Engineer: The target is isochorismatase hydrolase from Pseudomonadota: MSDVALLVIDVQESFRHRPFWNDADVPPFTARLQALIDGAAARRIPVLQVLHVAESGLFAITSGHVRTLEPVVITPTAIFHKRRHSALVETGLSGWLTQHGIRRLIVSGIRTEQCCETTARHASDSGWQIDFVTEATLTFAMTHPNGRRFSADDIKARTELVLADRFARIATVDQALAGPDLPVAA

The starting minibinder is: MSSISFSSESDLRRDLKELVRAYKELPDKDPKARRDIALQFKFYIRLAKQNGYFDLAAEMKREFQ

The two are predicted to dock like this:
């Protein structure tokens, strides 16, 4: 059994209908994420799908949008519903990881700086080693209340800045799939 | 930490009931969404059984029918 698992966090149709949704980065995101999912499956790495649910709105199960974001194809080893930002909070995920001897988590999904970053910080602080696969995460431009706009790339860079070498290894799809050995720094 | 359950019987019942309702209320012309919801239901039934809630699992399987 693998000591690594892939988390696919909140990759669901719910986001497609949010006001901030922008299609520009979606095709490269889904291509990288699909490569990560397919690579994990080929290596018998468990693929754990996490879906965010809420009482009402676009994230309510009854909305019909709590389902895998098209065109992503996933055959999950397990599915966890979460109601908080961290995938570890009240989901059964931490128990599953402990029961299956998981030591390293590969983090992917939506949004880079929200549920993905929160989960990465939480899991690292709980003792798991983290690969944060920024290219297999998705986020969108945000505007600070002072009027300054930050692009999706700015937000991803900031997330990498604060996670790197403290909470997570920042990894490409290929680096995450290669295993726990440190990549060549140069 | 041997009995770490984060999905109480009441929490699992709530989620399973919502999945049953969502499945029945989706239009027939969205078969991919219906299949996705059915898969979520299957995994939650497995989770209920793994936590020993066999009566809940049996009840919800009947309702999903």

Analyst: Every structure here, and every gain, loss or lack of change, is a computational estimate rather than a measurement.

Engineer: Should I worry that Y44W in the binder might harm binding?

Analyst: Yes, binding is predicted to worsen. Y44, on the binder's second helix, rests against the target's H81 and hydrogen-bonds to its backbone. With tryptophan, the binder cannot be placed reliably. The larger ring lacks tyrosine's hydroxyl and may not fit the same way. The starting design remains the reference, the best so far.

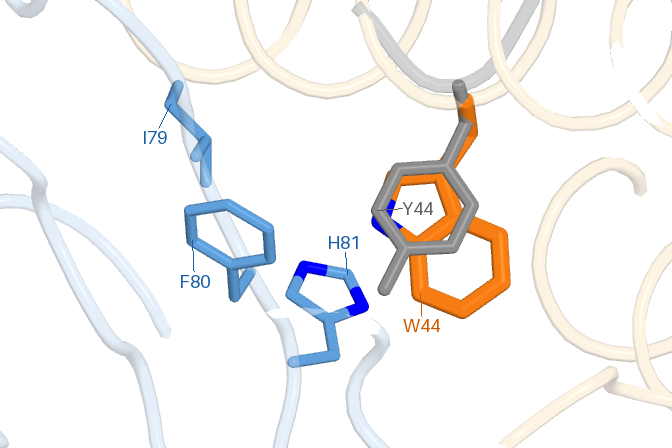
Y44W is shown near target I79, F80 and H81, with the old side chain gray, the new one orange and target residues blue. Only one of the repeated predictions is pictured each time, with dashes for its possible hydrogen bonds; some don't hold up in repeat predictions, and the text doesn't count them.

Engineer: Does A22Q reduce how well the binder holds onto the target?

Analyst: Yes, the predicted hold is greatly reduced. A22, on the binder's first helix, sits against target I61 and T62. This candidate has no dependable modelled complex, but a plausible reading is that a space suited to a methyl group cannot take a longer, polar glutamine. Alanine stays.

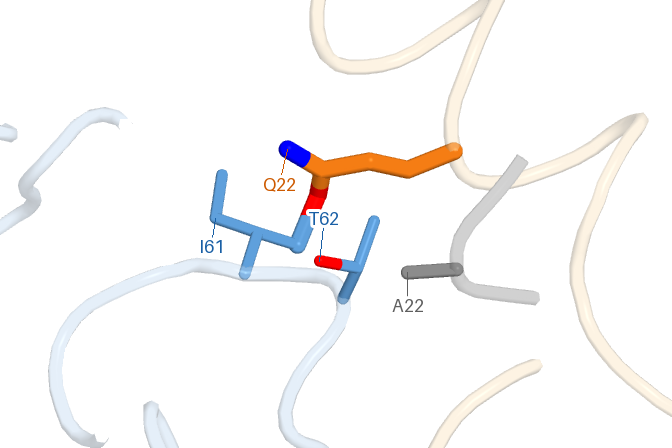
A22Q is shown with target I61 and T62.

Engineer: Describe the change in predicted affinity from D15Y together with L39F.

Analyst: Predicted affinity falls sharply. In the reference, binder D15 forms a salt bridge with target R83, and binder L39 lies against target P76 and I79. With both aromatic replacements, the binder's placement becomes uncertain. Losing the charge pair or crowding the leucine's site could be responsible, and this candidate cannot separate the two. Neither mutation is kept.

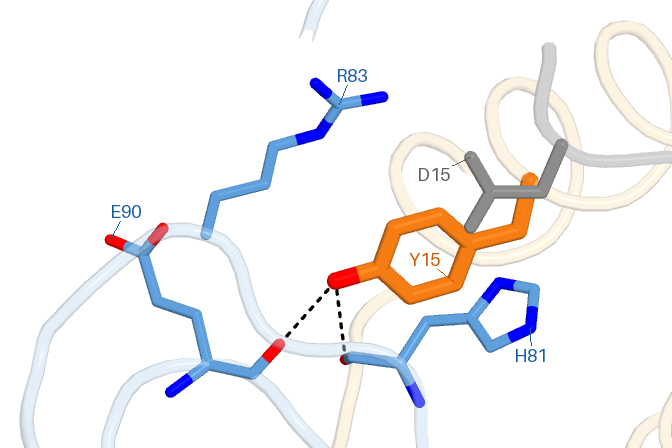
D15Y is shown with target H81, R83 and E90.

Engineer: True or false: Q40R would boost the binder's affinity.

Analyst: False; computed affinity drops a long way. Q40, on the binder's second helix, touches target L51 and I79 and hydrogen-bonds to H81 and the backbone of V66. Arginine yields no trustworthy arrangement. Glutamine's neutral amide can both donate and accept hydrogen bonds, so a longer, charged donor probably suits this partly hydrophobic site poorly. Q40 stays.

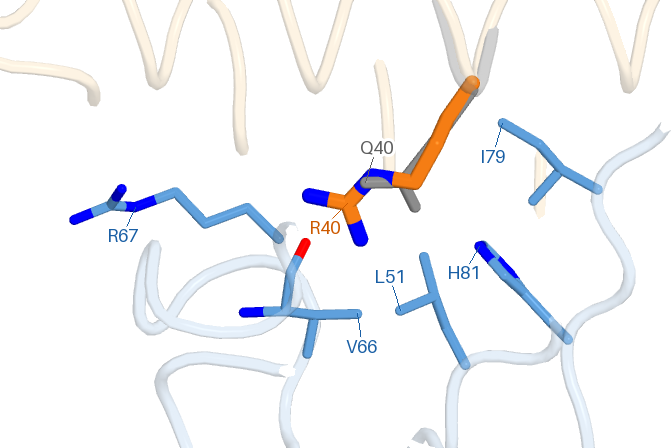
Q40R, laid onto the earlier design's pose, is shown with target L51, V66, R67, I79 and H81.

Engineer: After S5K, does the binder bind more or less avidly?

Analyst: Much more avidly, the prediction says. Neither serine nor lysine at this first-helix position keeps a contact with the target, so direct contacts do not explain the gain. Elsewhere, binder F6 now meets target W96 and binder L47 meets target F80. Binder D36 loses its hydrogen bond to the target's T68 backbone, and binder Q40 loses its packing with target I79. The binder may be settling differently. This candidate becomes the reference.

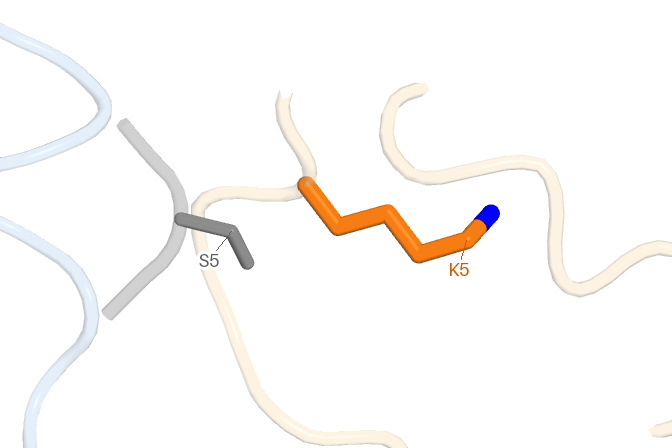
S5K is shown with the old binder laid onto the new pose and no target residue close enough to draw.

Engineer: How does I4P change affinity for the target?

Analyst: It is predicted to lower it. Binder I4, early in the first helix, only grazes target Q99, and proline makes no lasting contact. Binder I37 also loses touch with target I61, while binder D11 comes near the similarly charged target E90. Proline's constrained backbone might shift how this version of the binder sits. The mutation is dropped.

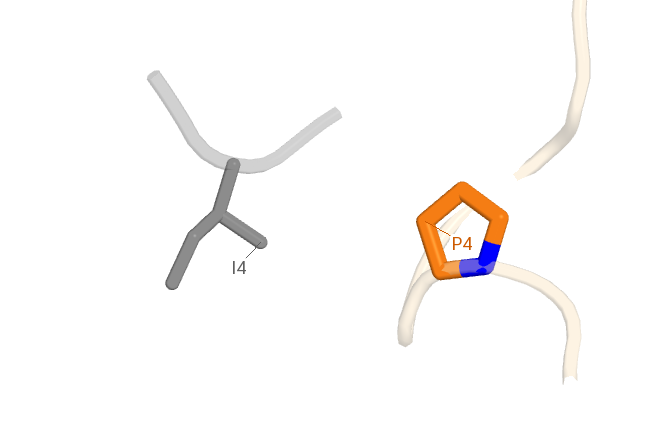
I4P is shown with the old binder laid onto the new pose and no target residue near enough to draw.

Engineer: Is there reason to fear that R46H damages binding?

Analyst: Yes, binding is expected to weaken. R46, on the binder's second helix, brushes target T77, whereas histidine finds no stable partner. Binder R21 gains contact with target T62, and binder L39 with target P76 and I79. However, binder A33, I37 and L47 come away from target G64, I61 and F80, respectively. That exchange may matter more than the faint contact arginine makes itself. R46 stays.

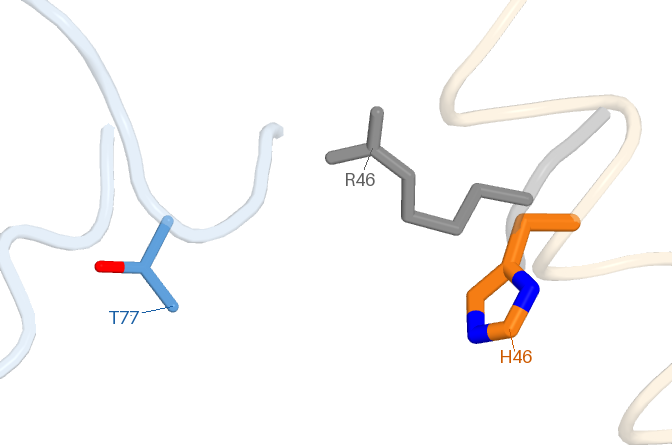
R46H is shown with target T77.

Engineer: Does K32G loosen the binder's hold?

Analyst: Yes, the modelled hold is weaker. K32, on the binder's second helix, forms a salt bridge with target E70, although it also lies near the positive target R67. Glycine has neither interaction. The bridge probably outweighs the repulsion, and glycine may also make the helix less stable. The reference keeps its lysine.

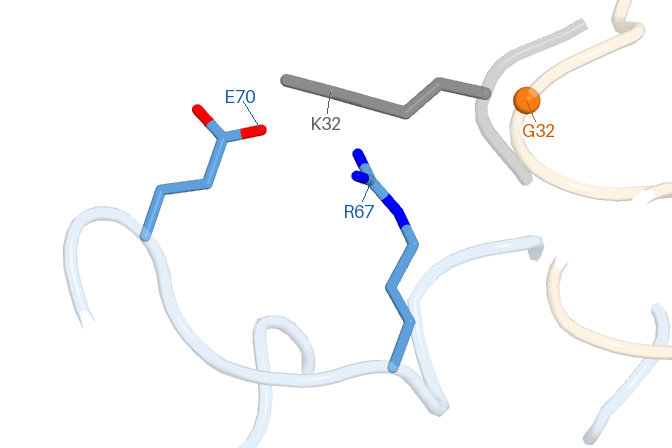
K32G is shown with target R67 and E70.

Engineer: What happens to predicted affinity with R14T?

Analyst: It falls steeply. R14, on the binder's first helix, lies against target R83 even though both are positive, and threonine makes no sustained contact. Arginines can stack their flat ends together, so that packing may be worth more than the repulsion costs. Threonine is also less comfortable in a helix. Binder Q40 regains contact with target I79, but that does not rescue the candidate, and R14 stays.

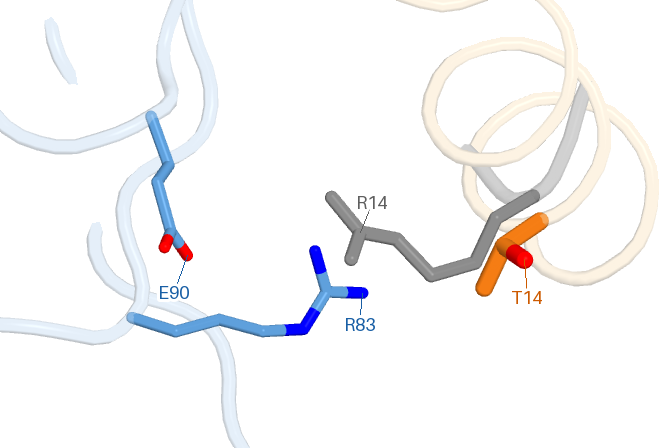
R14T is shown with target R83 and E90.

Engineer: True or false: D36S with F43V would raise affinity.

Analyst: True, predicted affinity goes up greatly. Both positions are on the binder's second helix. S36 touches target R67, as the aspartate does. F43 lies across target P76, T77 and I79, while the smaller V43 sits against A78 and I79. Binder Q40 and Y44 gain packing with target I79, and binder R46 gains a hydrogen bond to the target's T77 backbone, though Y44 loses contact with target F80.

Smaller side chains may let the helix settle better along this target strand, but neither mutation can be credited alone. Both join S5K in the new reference.

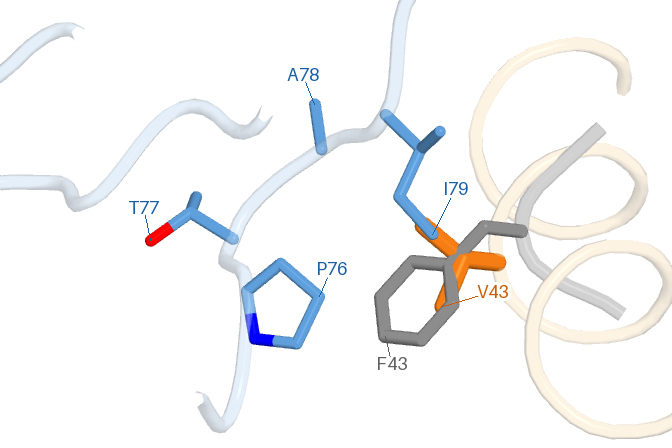
F43V is shown with target P76, T77, A78 and I79.

Engineer: With D11I, is binding more or less avid?

Analyst: More avid, by prediction. D11, on the binder's first helix, only skims target E90, another acid. Isoleucine packs against both E90 and T91 in that target loop, and binder D15 gains contact with target H81. Replacing a negative charge with a nonpolar surface probably suits the carbon-rich parts of those loop residues. D11I is carried into the reference.

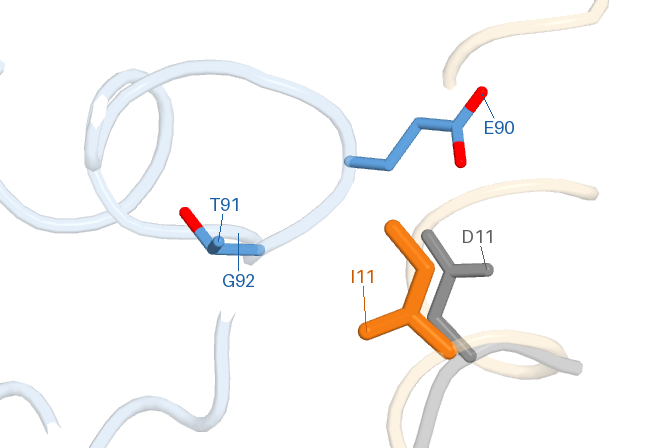
D11I is shown with target E90, T91 and G92.

Engineer: How does F6W affect affinity?

Analyst: It probably leaves it about the same, going by the prediction. In the current reference, F6 on the binder's first helix no longer has a consistent target contact. The larger tryptophan reaches target E90, but that touch seems to add little. The reference keeps F6.

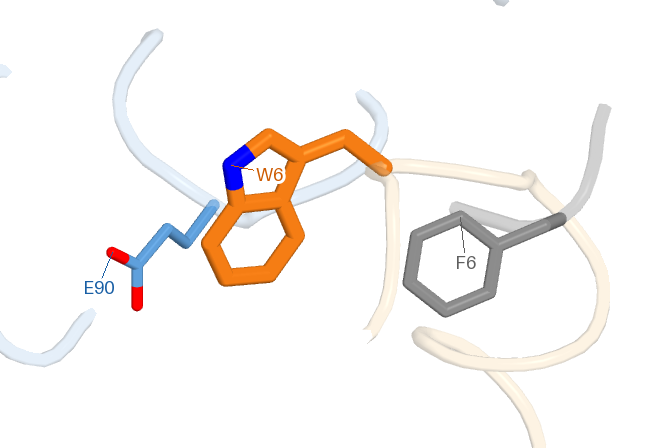
F6W is shown with target E90, the old binder laid onto the new pose.

Engineer: Should I be concerned that L47Q could spoil binding?

Analyst: No, predicted binding is essentially unaltered. L47, on the binder's second helix, leans on target F80. Glutamine instead touches target A78 and hydrogen-bonds to the backbone of I79. This looks like an even trade of a hydrophobic contact for a polar one along the strand. L47 stays.

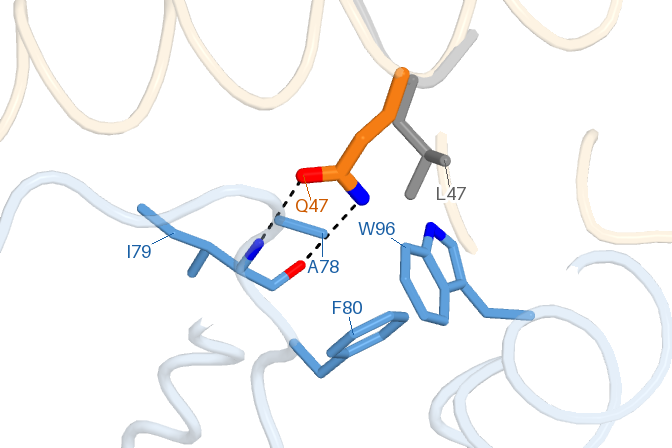
L47Q is shown with target A78, I79, F80 and W96.

Engineer: Does combining I4P with L47Q weaken the hold?

Analyst: No, the computed hold is about the same. Binder Q47 again exchanges target F80 for A78 and the I79 backbone. At binder position 4, neither isoleucine nor proline has a steady contact. I4 no longer grazes target Q99 in this reference, which hints that proline's earlier cost depends on how the binder sits. Neither mutation is adopted.

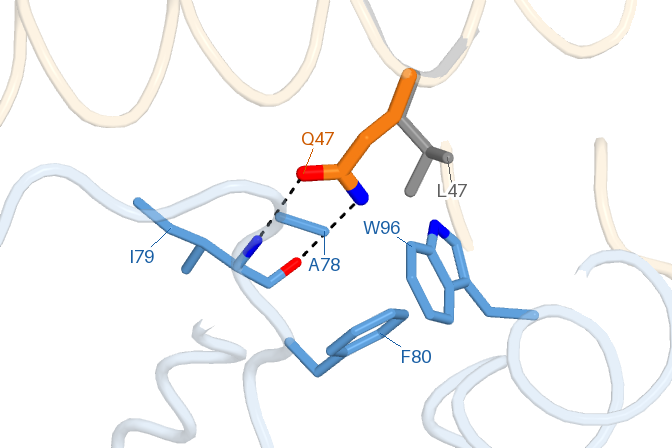
L47Q is shown in this double mutant with target A78, I79, F80 and W96.

Engineer: Describe the change in predicted affinity when I4P is paired with F6W.

Analyst: Predicted affinity holds steady. Binder position 4 has no regular partner before or after. W6 now lies against target G95, W96 and Q99, where the reference's F6 holds onto nothing. Tryptophan thus finds different partners in its two candidates without improving either, suggesting that it is not an anchor. The reference is unchanged.

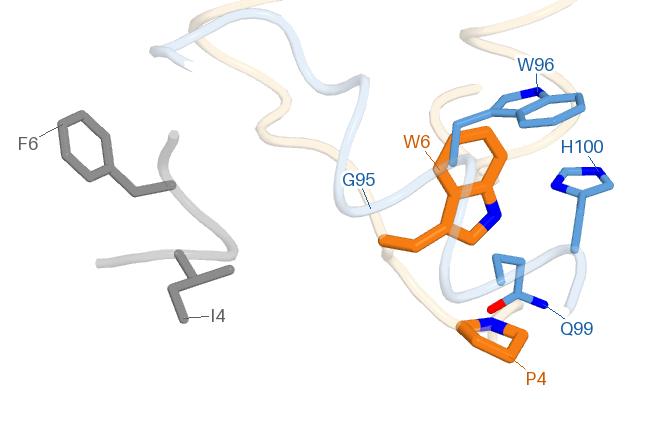
F6W and I4P are shown with target G95, W96, Q99 and H100, the old binder laid onto the new pose.

Engineer: True or false: A33G would increase affinity.

Analyst: False; modelled affinity stays roughly level. A33, on the binder's second helix, rests on target G64, while glycine only brushes target G64 and R67. That methyl group apparently contributes little, and the reference retains it.

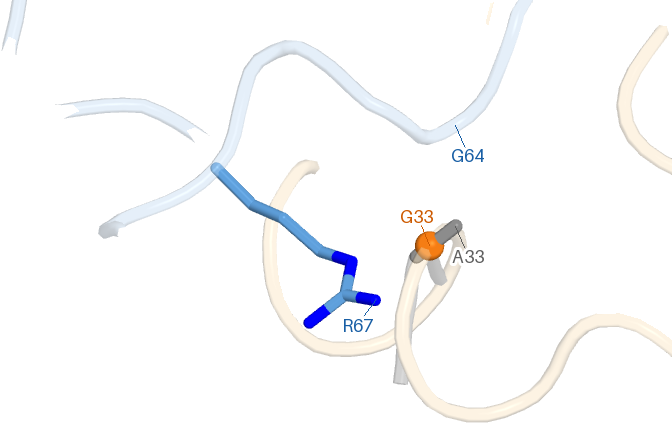
A33G is shown with target G64 and R67.

Engineer: Which design is best overall?

Analyst: The one carrying S5K, D11I, D36S and F43V. It is predicted to be far better than the start, and its interface is modelled with confidence. Its sequence is: MSSIKFSSESILRRDLKELVRAYKELPDKDPKARRSIALQFKVYIRLAKQNGYFDLAAEMKREFQ

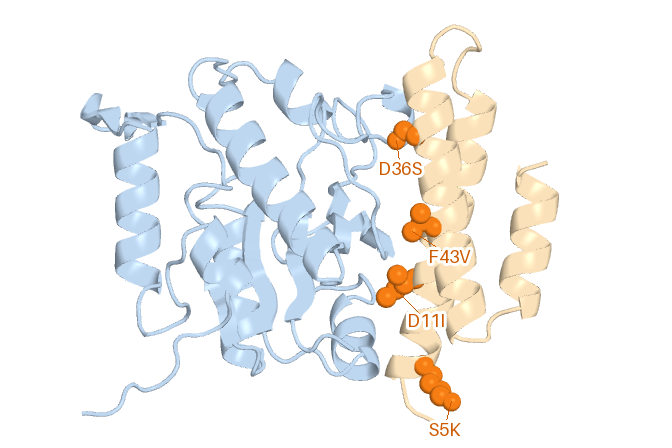
The whole final complex is shown with the target pale blue, the binder pale orange and the side chains that differ from the start as orange spheres.

Engineer: What does this target want from a binder?

Analyst: The predictions favor a second helix fitted along the target's strand from A78 to H81. Binder Q40 supplies a neutral amide that bonds to target H81 and the V66 backbone, and binder Y44 both packs against target H81 and bonds to its backbone. Compact V43 and S36 are favored as a pair. Binder R46 offers a long donor to the backbone of target P76 and T77, and binder K32 offers a positive charge to target E70.

On the first helix, they favor hydrophobic I11 against target E90 and T91, and small A22 against target I61 and T62, with binder L19 covering target I61 and H81. Target R83 is met by the binder's acidic D15 and E18, and by its R14, which also hydrogen-bonds to the target's E90 backbone in the final design. Lysine is favored at binder position 5 despite having no steady contact.

The predictions argue against the bulkier replacements tried at binder positions 22, 40 and 44, the aromatic pair at 15 and 39, and the shorter replacements at 14, 32 and 46. Proline at 4 costs something in one setting and brings no gain in the others. The mutations at 6, 33 and 47 are tolerated without benefit, so a new contact does not by itself make a better predicted binder.